Designing a nanobody against a HicB-like antitoxin domain

How does a binder grip a surface with so few side chains to hold? The site on this HicB-like antitoxin domain from Rhodospirillales is rich in alanine and glycine, spread over strands and a neighboring helix, with scattered bulky and acidic residues. The binder here is a nanobody of 126 residues. All structures and binding outcomes below are computed predictions, and none is an assay measurement.

Target sequence: MNASAYPVIVRPLPPEQGVGYVAEVPDLPGCTAGGATPADASTAALDAIAAWIENARRTGEPVPPPSERLREVTQ

Starting nanobody: QVQLQESGGGLVMTGGSLRLSCAVSGRTYSVQGVAWFRQAPGKEREFVSGMQAIFPSTYSADSVKDRFTISRDKTKNTVYLQMNSLKPEDTAVYYCAASVFFSPDIPRSEEEYNYWGQGTQVTVSS

Predicted complex (target, then binder):
């Protein structure tokens, strides 16, 4: 399974949590990673995705496929 | 992959101090949190102190909170556990553990940690 095939949503952290960004993976519940920049968060998400998939295989849980449709929601 | 190597354990007298180091290598950019756990003989492994990698957030178990301090050196990819006022009940193998998932709280269950070191022995004598 290719980690880069999963859509990733990056957003800034709330100000009370400090300066940084968080990347969420909508297709994989609980798969999130943070970073100091949006690029750092996106890169860390790749390893989070790989770890999520490995955990699912180990426990026999199904691995959701990457969504082909990432919502390009209104700006 | 992330690799963790503990060091700094040893024999120390009651009331003494010791600093443990956890060298983090490999895909270090993926590390979201680091924690120290310990396991005394015949007991279950327990959480000692943890921190988030991205933010200055730390948490320590009540039994050690005024004596142990977790910190890190970002330039060396190294996490430390400063242990002061050591007691015989602190005798244990100390493990460093890393999570690749971000959590708004510092996880205290070992199931939340993906990578583990081999452990370093701390022995506190009377």
């Amino acid at each position: 399974m290719n980690a880069s095939a999963y859509p990733v949503i990056v957003r800034p952290l709330p100000p009370e949590q400090g300066v940084g960004y968080v990347a969420e993976v909508p297709d994989l519940p609980g798969c999130t990673a943070g970073g100091a920049t949006p690029a750092d968060a996106s890169t860390a998400a790749l390893d989070a995705i790989a770890a999520w998939i490995e955990n699912a295989r180990r426990t026999g849980e199904p691995v959701p496929p990457p969504s082909e449709r990432l919502r390009e929601v209104t700006q | 992959q992330v690799q963790l190597q503990e060091s700094g354990g040893g024999l120390v007298m009651t009331g003494g101090s010791l600093r443990l180091s956890c060298a983090v290598s490999g895909r270090t950019y993926s590390v979201q949190g680091v924690a120290w756990f310990r396991q005394a003989p015949g007991k279950e492994r327990e959480f000692v102190s943890g921190m988030q990698a991205i933010f200055p957030s730390t948490y320590s178990a009540d039994s050690v909170k005024d004596r142990f301090t977790i910190s890190r050196d970002k330039t060396k990819n190294t996490v430390y556990l400063q242990m002061n006022s050591l007691k015989p009940e602190d005798t244990a193998v100390y493990y460093c553990a890393a999570s690749v998932f971000f959590s708004p709280d510092i996880p205290r269950s070992e199931e939340e940690y993906n990578y583990w070191g081999q452990g370093t022995q701390v022995t506190v004598s009377s």

Residues are numbered sequentially along each chain, not by an antibody scheme. Edited residues always belong to the nanobody, and the partners they touch belong to the target. Each mutant is built on the running best and compared with it, beginning with the starting nanobody.

1. What does R27T/V100K/F102N do? In CDR1, Arg27 forms a salt bridge with the target's Asp47. In CDR3, Val100 grazes the strand and helix, while Phe102 lies against Leu13, Val22, Thr32 and Ala33 and hydrogen-bonds to Thr32 through its backbone. Predicted affinity falls sharply, and the mutant has no reliable placement on the target. Putting polar groups into a largely nonpolar contact may be costly, but the edits cannot be judged separately here.

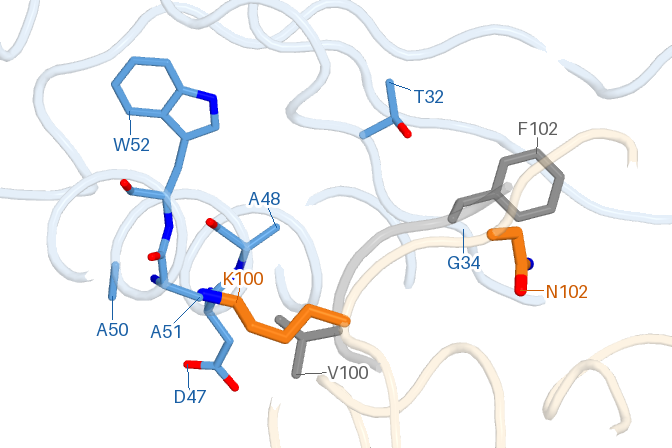
F102N and V100K, laid onto the earlier pose near the target's Thr32, Asp47 and Trp52, with old side chains gray, new ones orange and target residues blue. Throughout, dashed lines are the polar contacts of just the one model drawn; the text goes by what most predictions agree on, which may be fewer bonds.

2. How does Y29P fare, given that Tyr29 in CDR1 rests against the target's Thr43 and Asp47 and hydrogen-bonds to the latter? The edit is predicted to be harmless but brings no gain, so it is not kept. Pro29 makes no lasting contact, which suggests that the tyrosine's ring and hydrogen bond contribute little overall.

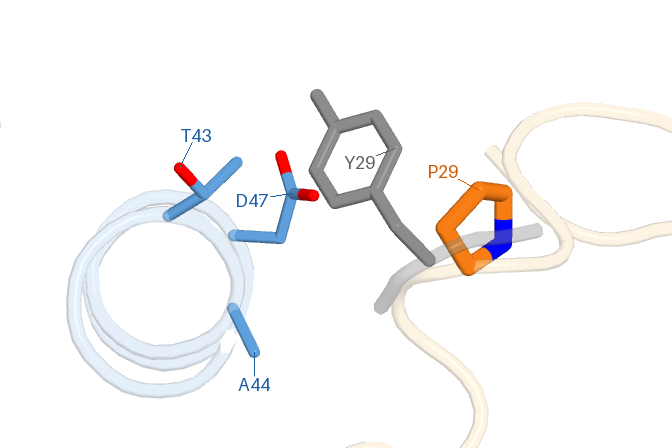
Y29P beside the target's Thr43, Ala44 and Asp47.

3. What about Y29I, which replaces the same tyrosine beside Thr43 and Asp47? This mutant outperforms in silico and becomes the running best. Ile29 sits against the target's Asp40 and Thr43. A compact, branched side chain probably fits this end of the helix better than a long ring, while supplying contact that proline does not.

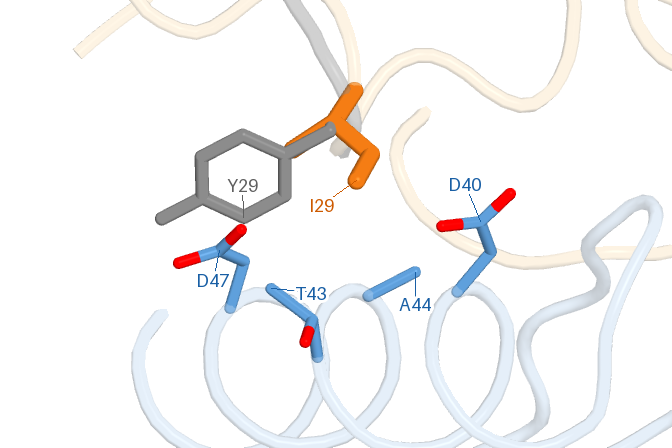
Y29I with the target's Asp40, Thr43, Ala44 and Asp47.

4. What comes of V100N/N114D in CDR3? Val100 brushes the target's Thr32, Ala33, Ala48 and Ala51, and Asn114 only just reaches the target's Asn55. The pair is predicted to be very harmful, leaving no dependable binding pose. An amide among alanines may lack hydrogen-bond partners, and a new carboxylate may sit poorly near an acidic helix; either could be responsible.

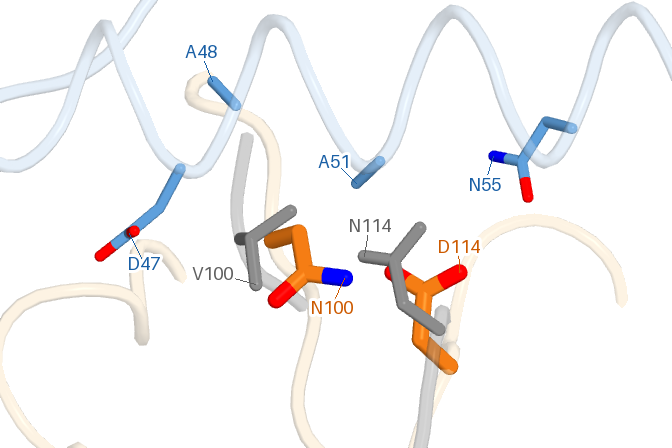
V100N and N114D near the target's Ala48, Ala51 and Asn55.

5. What is the effect of R27Q/I29N/P104S? Arg27 pairs with the target's Asp47, Ile29 covers Asp40 and Thr43, and Pro104 in CDR3 skims Gln17. The combination is expected to reduce affinity greatly, and no trustworthy complex emerges. Losing the isoleucine's nonpolar contact is a plausible cause, though a charge and a loop-stiffening proline disappear with it.

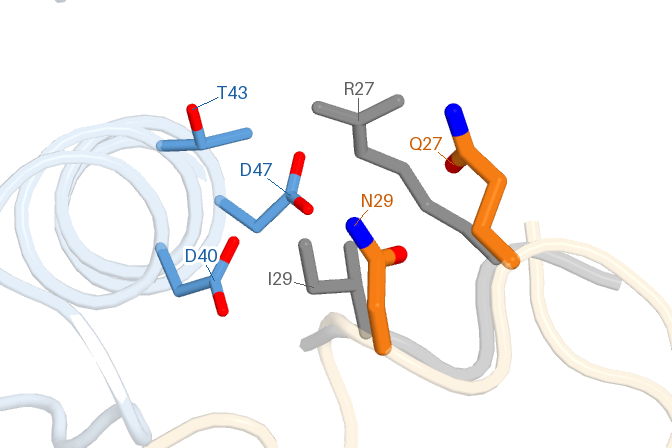
I29N and R27Q by the target's Asp40, Thr43 and Asp47.

6. What happens when F101Y adds a hydroxyl to the CDR3 ring nestled among the target's Cys31, Ala48, Ala51 and Trp52? Predicted affinity falls. Tyr101 keeps those neighbors and even adds hydrogen bonding to the backbone of Ala51 and Trp52. That bonding may not repay the cost of taking the hydroxyl out of water and fitting it into a nonpolar pocket.

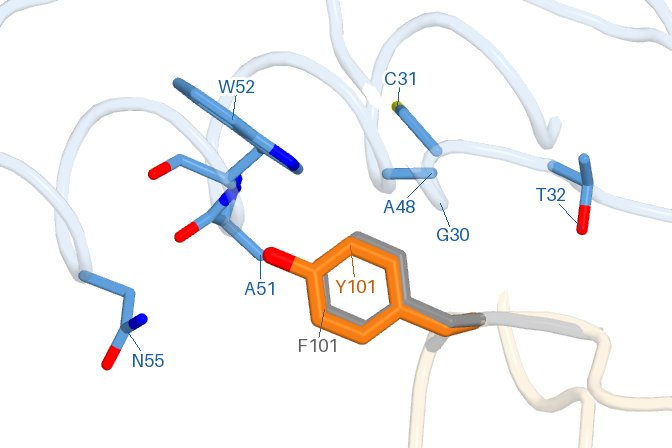
F101Y among the target's Cys31, Ala48, Ala51 and Trp52.

7. Ser30 in CDR1 lies against the target's Asp47, so what does S30K do? It underperforms in silico by a wide margin. Lys30 touches Ala44 instead of pairing with the aspartate, while the binder's Arg27 loses its hold on Asp47 and Ile29 leaves Asp40. The long side chain seems to displace the loop, so a nearby opposite charge is no guarantee of a salt bridge.

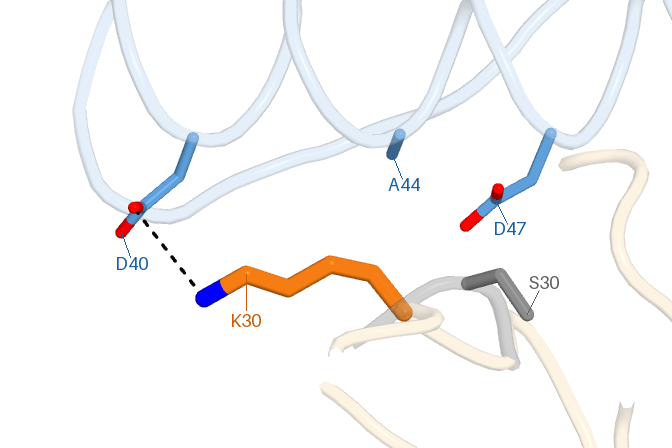
S30K near the target's Asp40, Ala44 and Asp47.

8. How does the nanobody respond to F55L/F101K? Phe55 in CDR2 leans on the target's Leu13 and Gln17, and Phe101 fills the pocket lined by Cys31, Ala48, Ala51 and Trp52. Predicted affinity falls steeply, with no credible docking arrangement. The lysine is the likelier cause, since that lining offers nothing to balance a charge, but the pair does not isolate it.

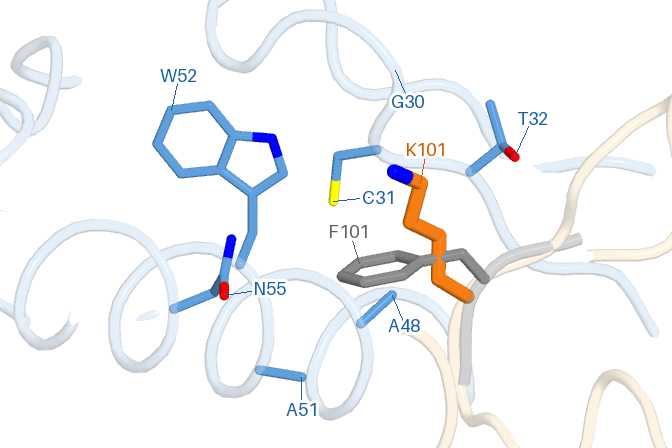
F101K with the target's Cys31, Ala48, Ala51 and Trp52.

9. And F101I, which replaces that same ring among Cys31, Ala48, Ala51 and Trp52? It is expected to enhance affinity and joins Ile29 in the running best. Ile101 keeps Ala48, Ala51 and Trp52 but gives up Cys31, and the binder's Phe102 slips off the target's Val22. Since the gain comes with less contact, the likely explanation is a more comfortable fit against the helix.

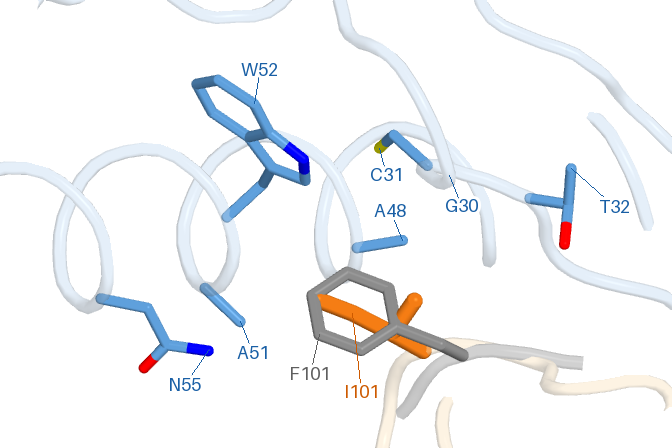
F101I beside the target's Cys31, Ala48, Ala51 and Trp52.

10. Where does S30E/I54Y/V100M lead? Ser30 touches the target's Asp47, Ile54 in CDR2 lies over Gly34, and Val100 lightly meets Asp47, Ala48 and Ala51. These edits are predicted to be severely harmful, and the binding pose becomes uncertain. Glutamate could repel Asp47, and all the new side chains are larger, so crowding is also possible. No single edit can be blamed.

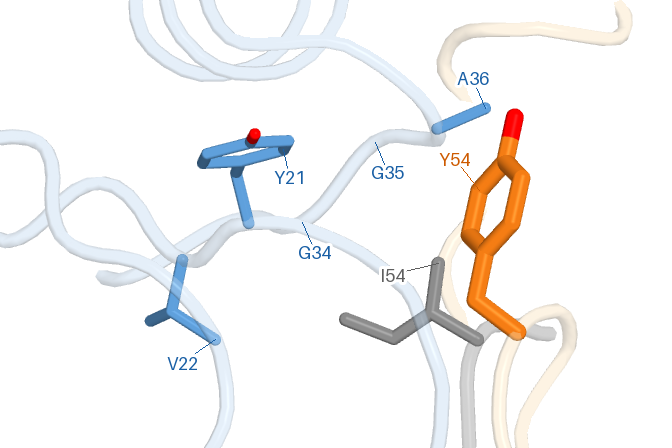
I54Y, laid onto the earlier pose, near the target's Tyr21, Gly34 and Gly35.

11. What does R27T do alone, when Arg27 both lies against the target's Asp47 and forms a salt bridge with it? Predicted affinity is about unchanged, and the running best stays. Thr27 scarcely reaches Asp47, the binder's Ser30 gains a hydrogen bond to it, and Ile29 loses Thr43. The salt bridge appears dispensable, perhaps because water weakens it or the serine compensates.

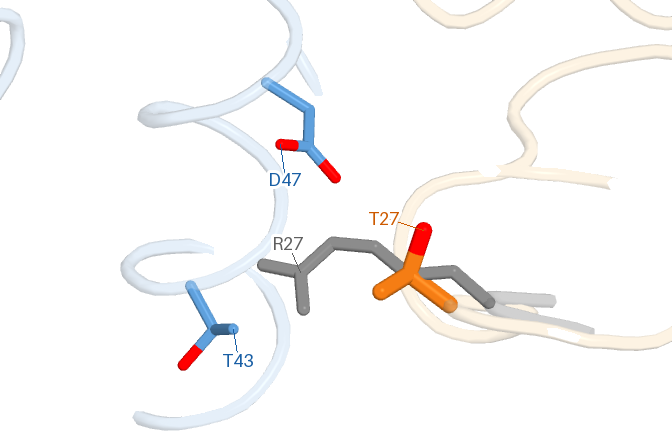
R27T next to the target's Thr43 and Asp47.

12. What follows from R27N/N114F, with Arg27 paired to Asp47 and Asn114 grazing the target's Ala51 and Asn55? The mutant underperforms in silico. Asn27 and Ser30 both hydrogen-bond to Asp47, and Phe114 settles against the target's Ala51 and Glu54. These contacts do not explain the decline. Threonine's neutral result at position 27 casts some suspicion on the phenylalanine, without settling the matter.

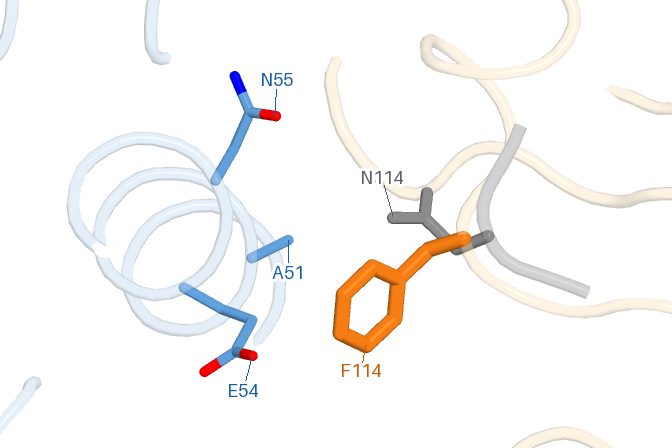
N114F by the target's Ala51, Glu54 and Asn55.

13. How does V100K fare by itself, replacing a valine in faint contact with the target's Asp47, Ala48 and Ala51? It is expected to reduce affinity drastically. Lys100 presses against Ala51 and forms no salt bridge with Asp47, so its charge probably goes unbalanced at the interface. This edit may be enough to account for the first mutant's result, though the background differs.

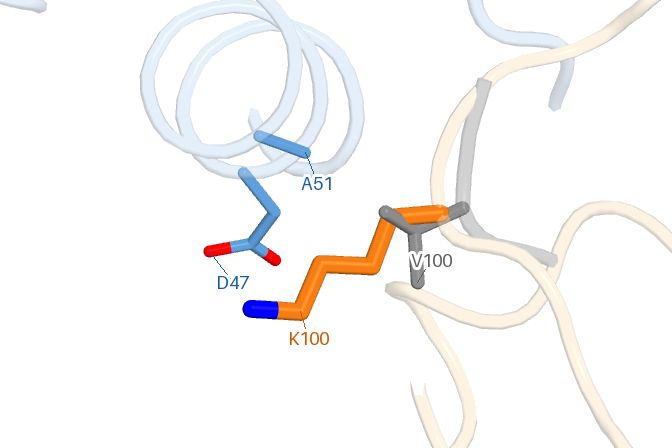
V100K near the target's Asp47 and Ala51.

14. What changes with I101L, which swaps the isoleucine against Ala48, Ala51 and Trp52 for its isomer? The edit is predicted to be harmful. Leu101 touches the target's Cys31 and Ala48 but loses Ala51 and Trp52. With size and hydrophobicity nearly equal, the position of the branch seems to decide how well the side chain meets the helix.

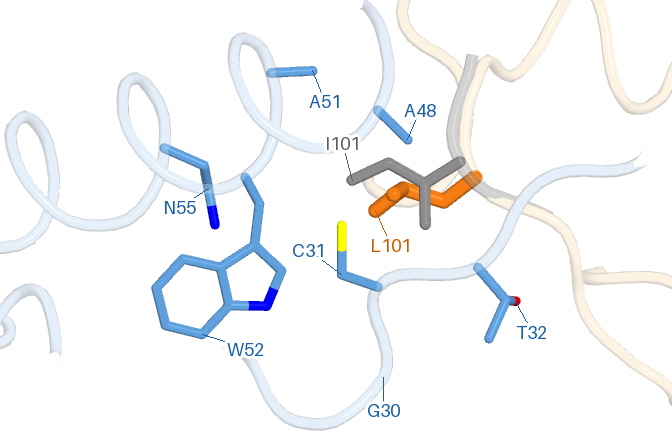
I101L among the target's Cys31, Ala48, Ala51 and Trp52.

15. What results from I54V/V100L/F102V? Ile54 covers the target's Gly34, Val100 brushes Asp47, Ala48 and Ala51, and Phe102 lies along Thr32 and Ala33 with backbone hydrogen bonding to Thr32. The set is predicted to be harmless, without improving on the running best, and is not kept. Val54 meets Leu13 and Gly34, Leu100 meets Ala51, and Val102 retains both strand neighbors and the backbone-to-backbone bond. Elsewhere, Ser30 gains a hydrogen bond to Asp47, the binder's Glu111 gains a backbone hydrogen bond with the target's Arg58, and Ile29 loses Thr43. Backbone pairing may matter more than the ring at position 102, although gains and losses could be cancelling.

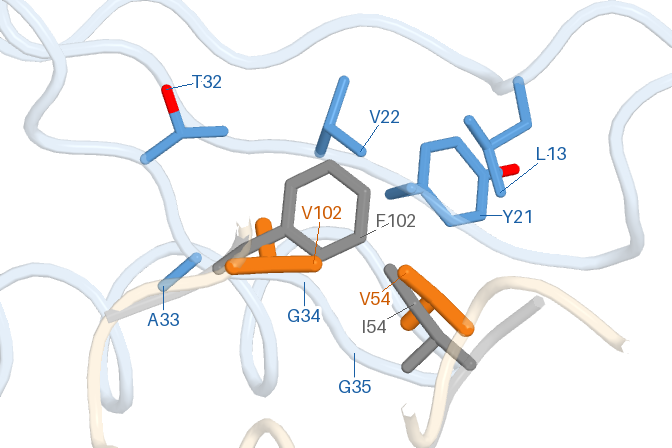
F102V and I54V with the target's Leu13, Thr32, Ala33 and Gly34.

16. What does F55L/P104L bring, when Phe55 rests on the target's Leu13 and Gln17 and Pro104 has no persistent partner? Predicted affinity rises, and both edits enter the running best. Leu55 keeps the ring's partners, while Leu104 just reaches Gln17. Such small contact changes explain little; replacing proline may let CDR3 settle differently, but neither edit can claim the gain alone. The tolerance for Leu55 does strengthen the case against Lys101 in the eighth mutant.

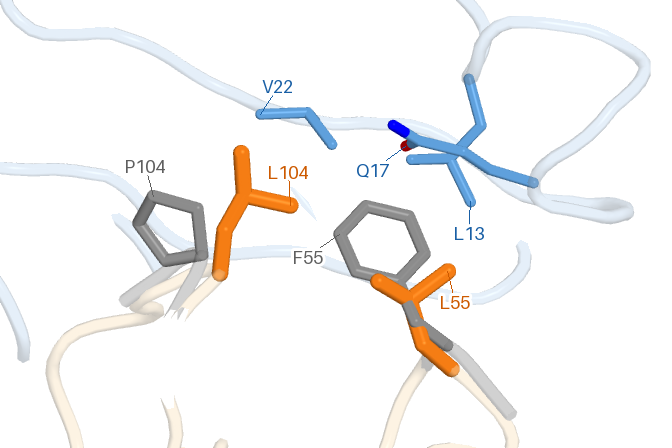
F55L and P104L near the target's Leu13, Gln17 and Val22.

17. How does I54L/L55I/S99R fare? Ile54 lies over the target's Gly34, Leu55 touches Leu13 and Gln17, and Ser99 in CDR3 has no regular target contact. The trio is predicted to be helpful and is carried forward. Leu54 spreads across Leu13, Gly34 and Gly35, Ile55 only skims Leu13 and Gln17, and Arg99 finds no stable partner. The binder's Gln32 also closes onto Gly34, and Leu104 onto Gln17. Better coverage of the glycine stretch is a plausible reason, though no edit is isolated.

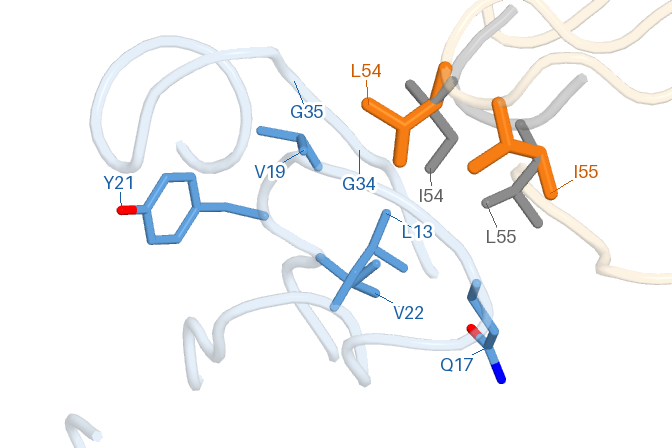
I54L and L55I by the target's Leu13, Gln17, Gly34 and Gly35.

This last mutant is the overall best. It carries Y29I/I54L/F55I/S99R/F101I/P104L relative to the start, far outperforms it in silico, and has a confidently predicted interface.

Final nanobody: QVQLQESGGGLVMTGGSLRLSCAVSGRTISVQGVAWFRQAPGKEREFVSGMQALIPSTYSADSVKDRFTISRDKTKNTVYLQMNSLKPEDTAVYYCAARVIFSLDIPRSEEEYNYWGQGTQVTVSS

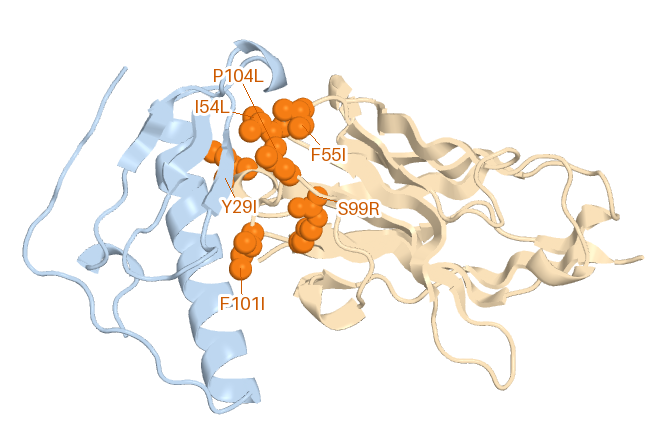
The final complex, with the target pale blue, the binder pale orange and side chains that differ from the start as orange spheres.

What, then, does this target want from a binder? The predictions favor well-fitted aliphatic side chains supported by backbone hydrogen bonds. The clearest cases, each backed by a single edit, are the binder's Ile101 against the target's Ala48, Ala51 and Trp52, and Ile29 against Asp40 and Thr43. Along the target's strand, the binder's residue 102 pairs with the backbone of Thr32, where phenylalanine serves and valine is tolerated in combination. The binder's Gln32, never edited, bonds to the backbone of Gly34. Leu54 over the glycines and Leu104 by Gln17 complete the favored surface, though each arrives with other edits. At the target's Asp47, the predictions favor a small hydrogen-bonding residue, Ser30, while Arg27 can give way to threonine.

The predictions argue against lysine at binder positions 30 and 100, despite the nearby aspartate, and against tyrosine or leucine at 101. Position 100 seems best left as valine or perhaps leucine, and mutants with several new polar groups at the interface fare badly. On this flat, alanine-rich site, predicted binding depends more on side-chain shape than on added charges or hydrogen bonds.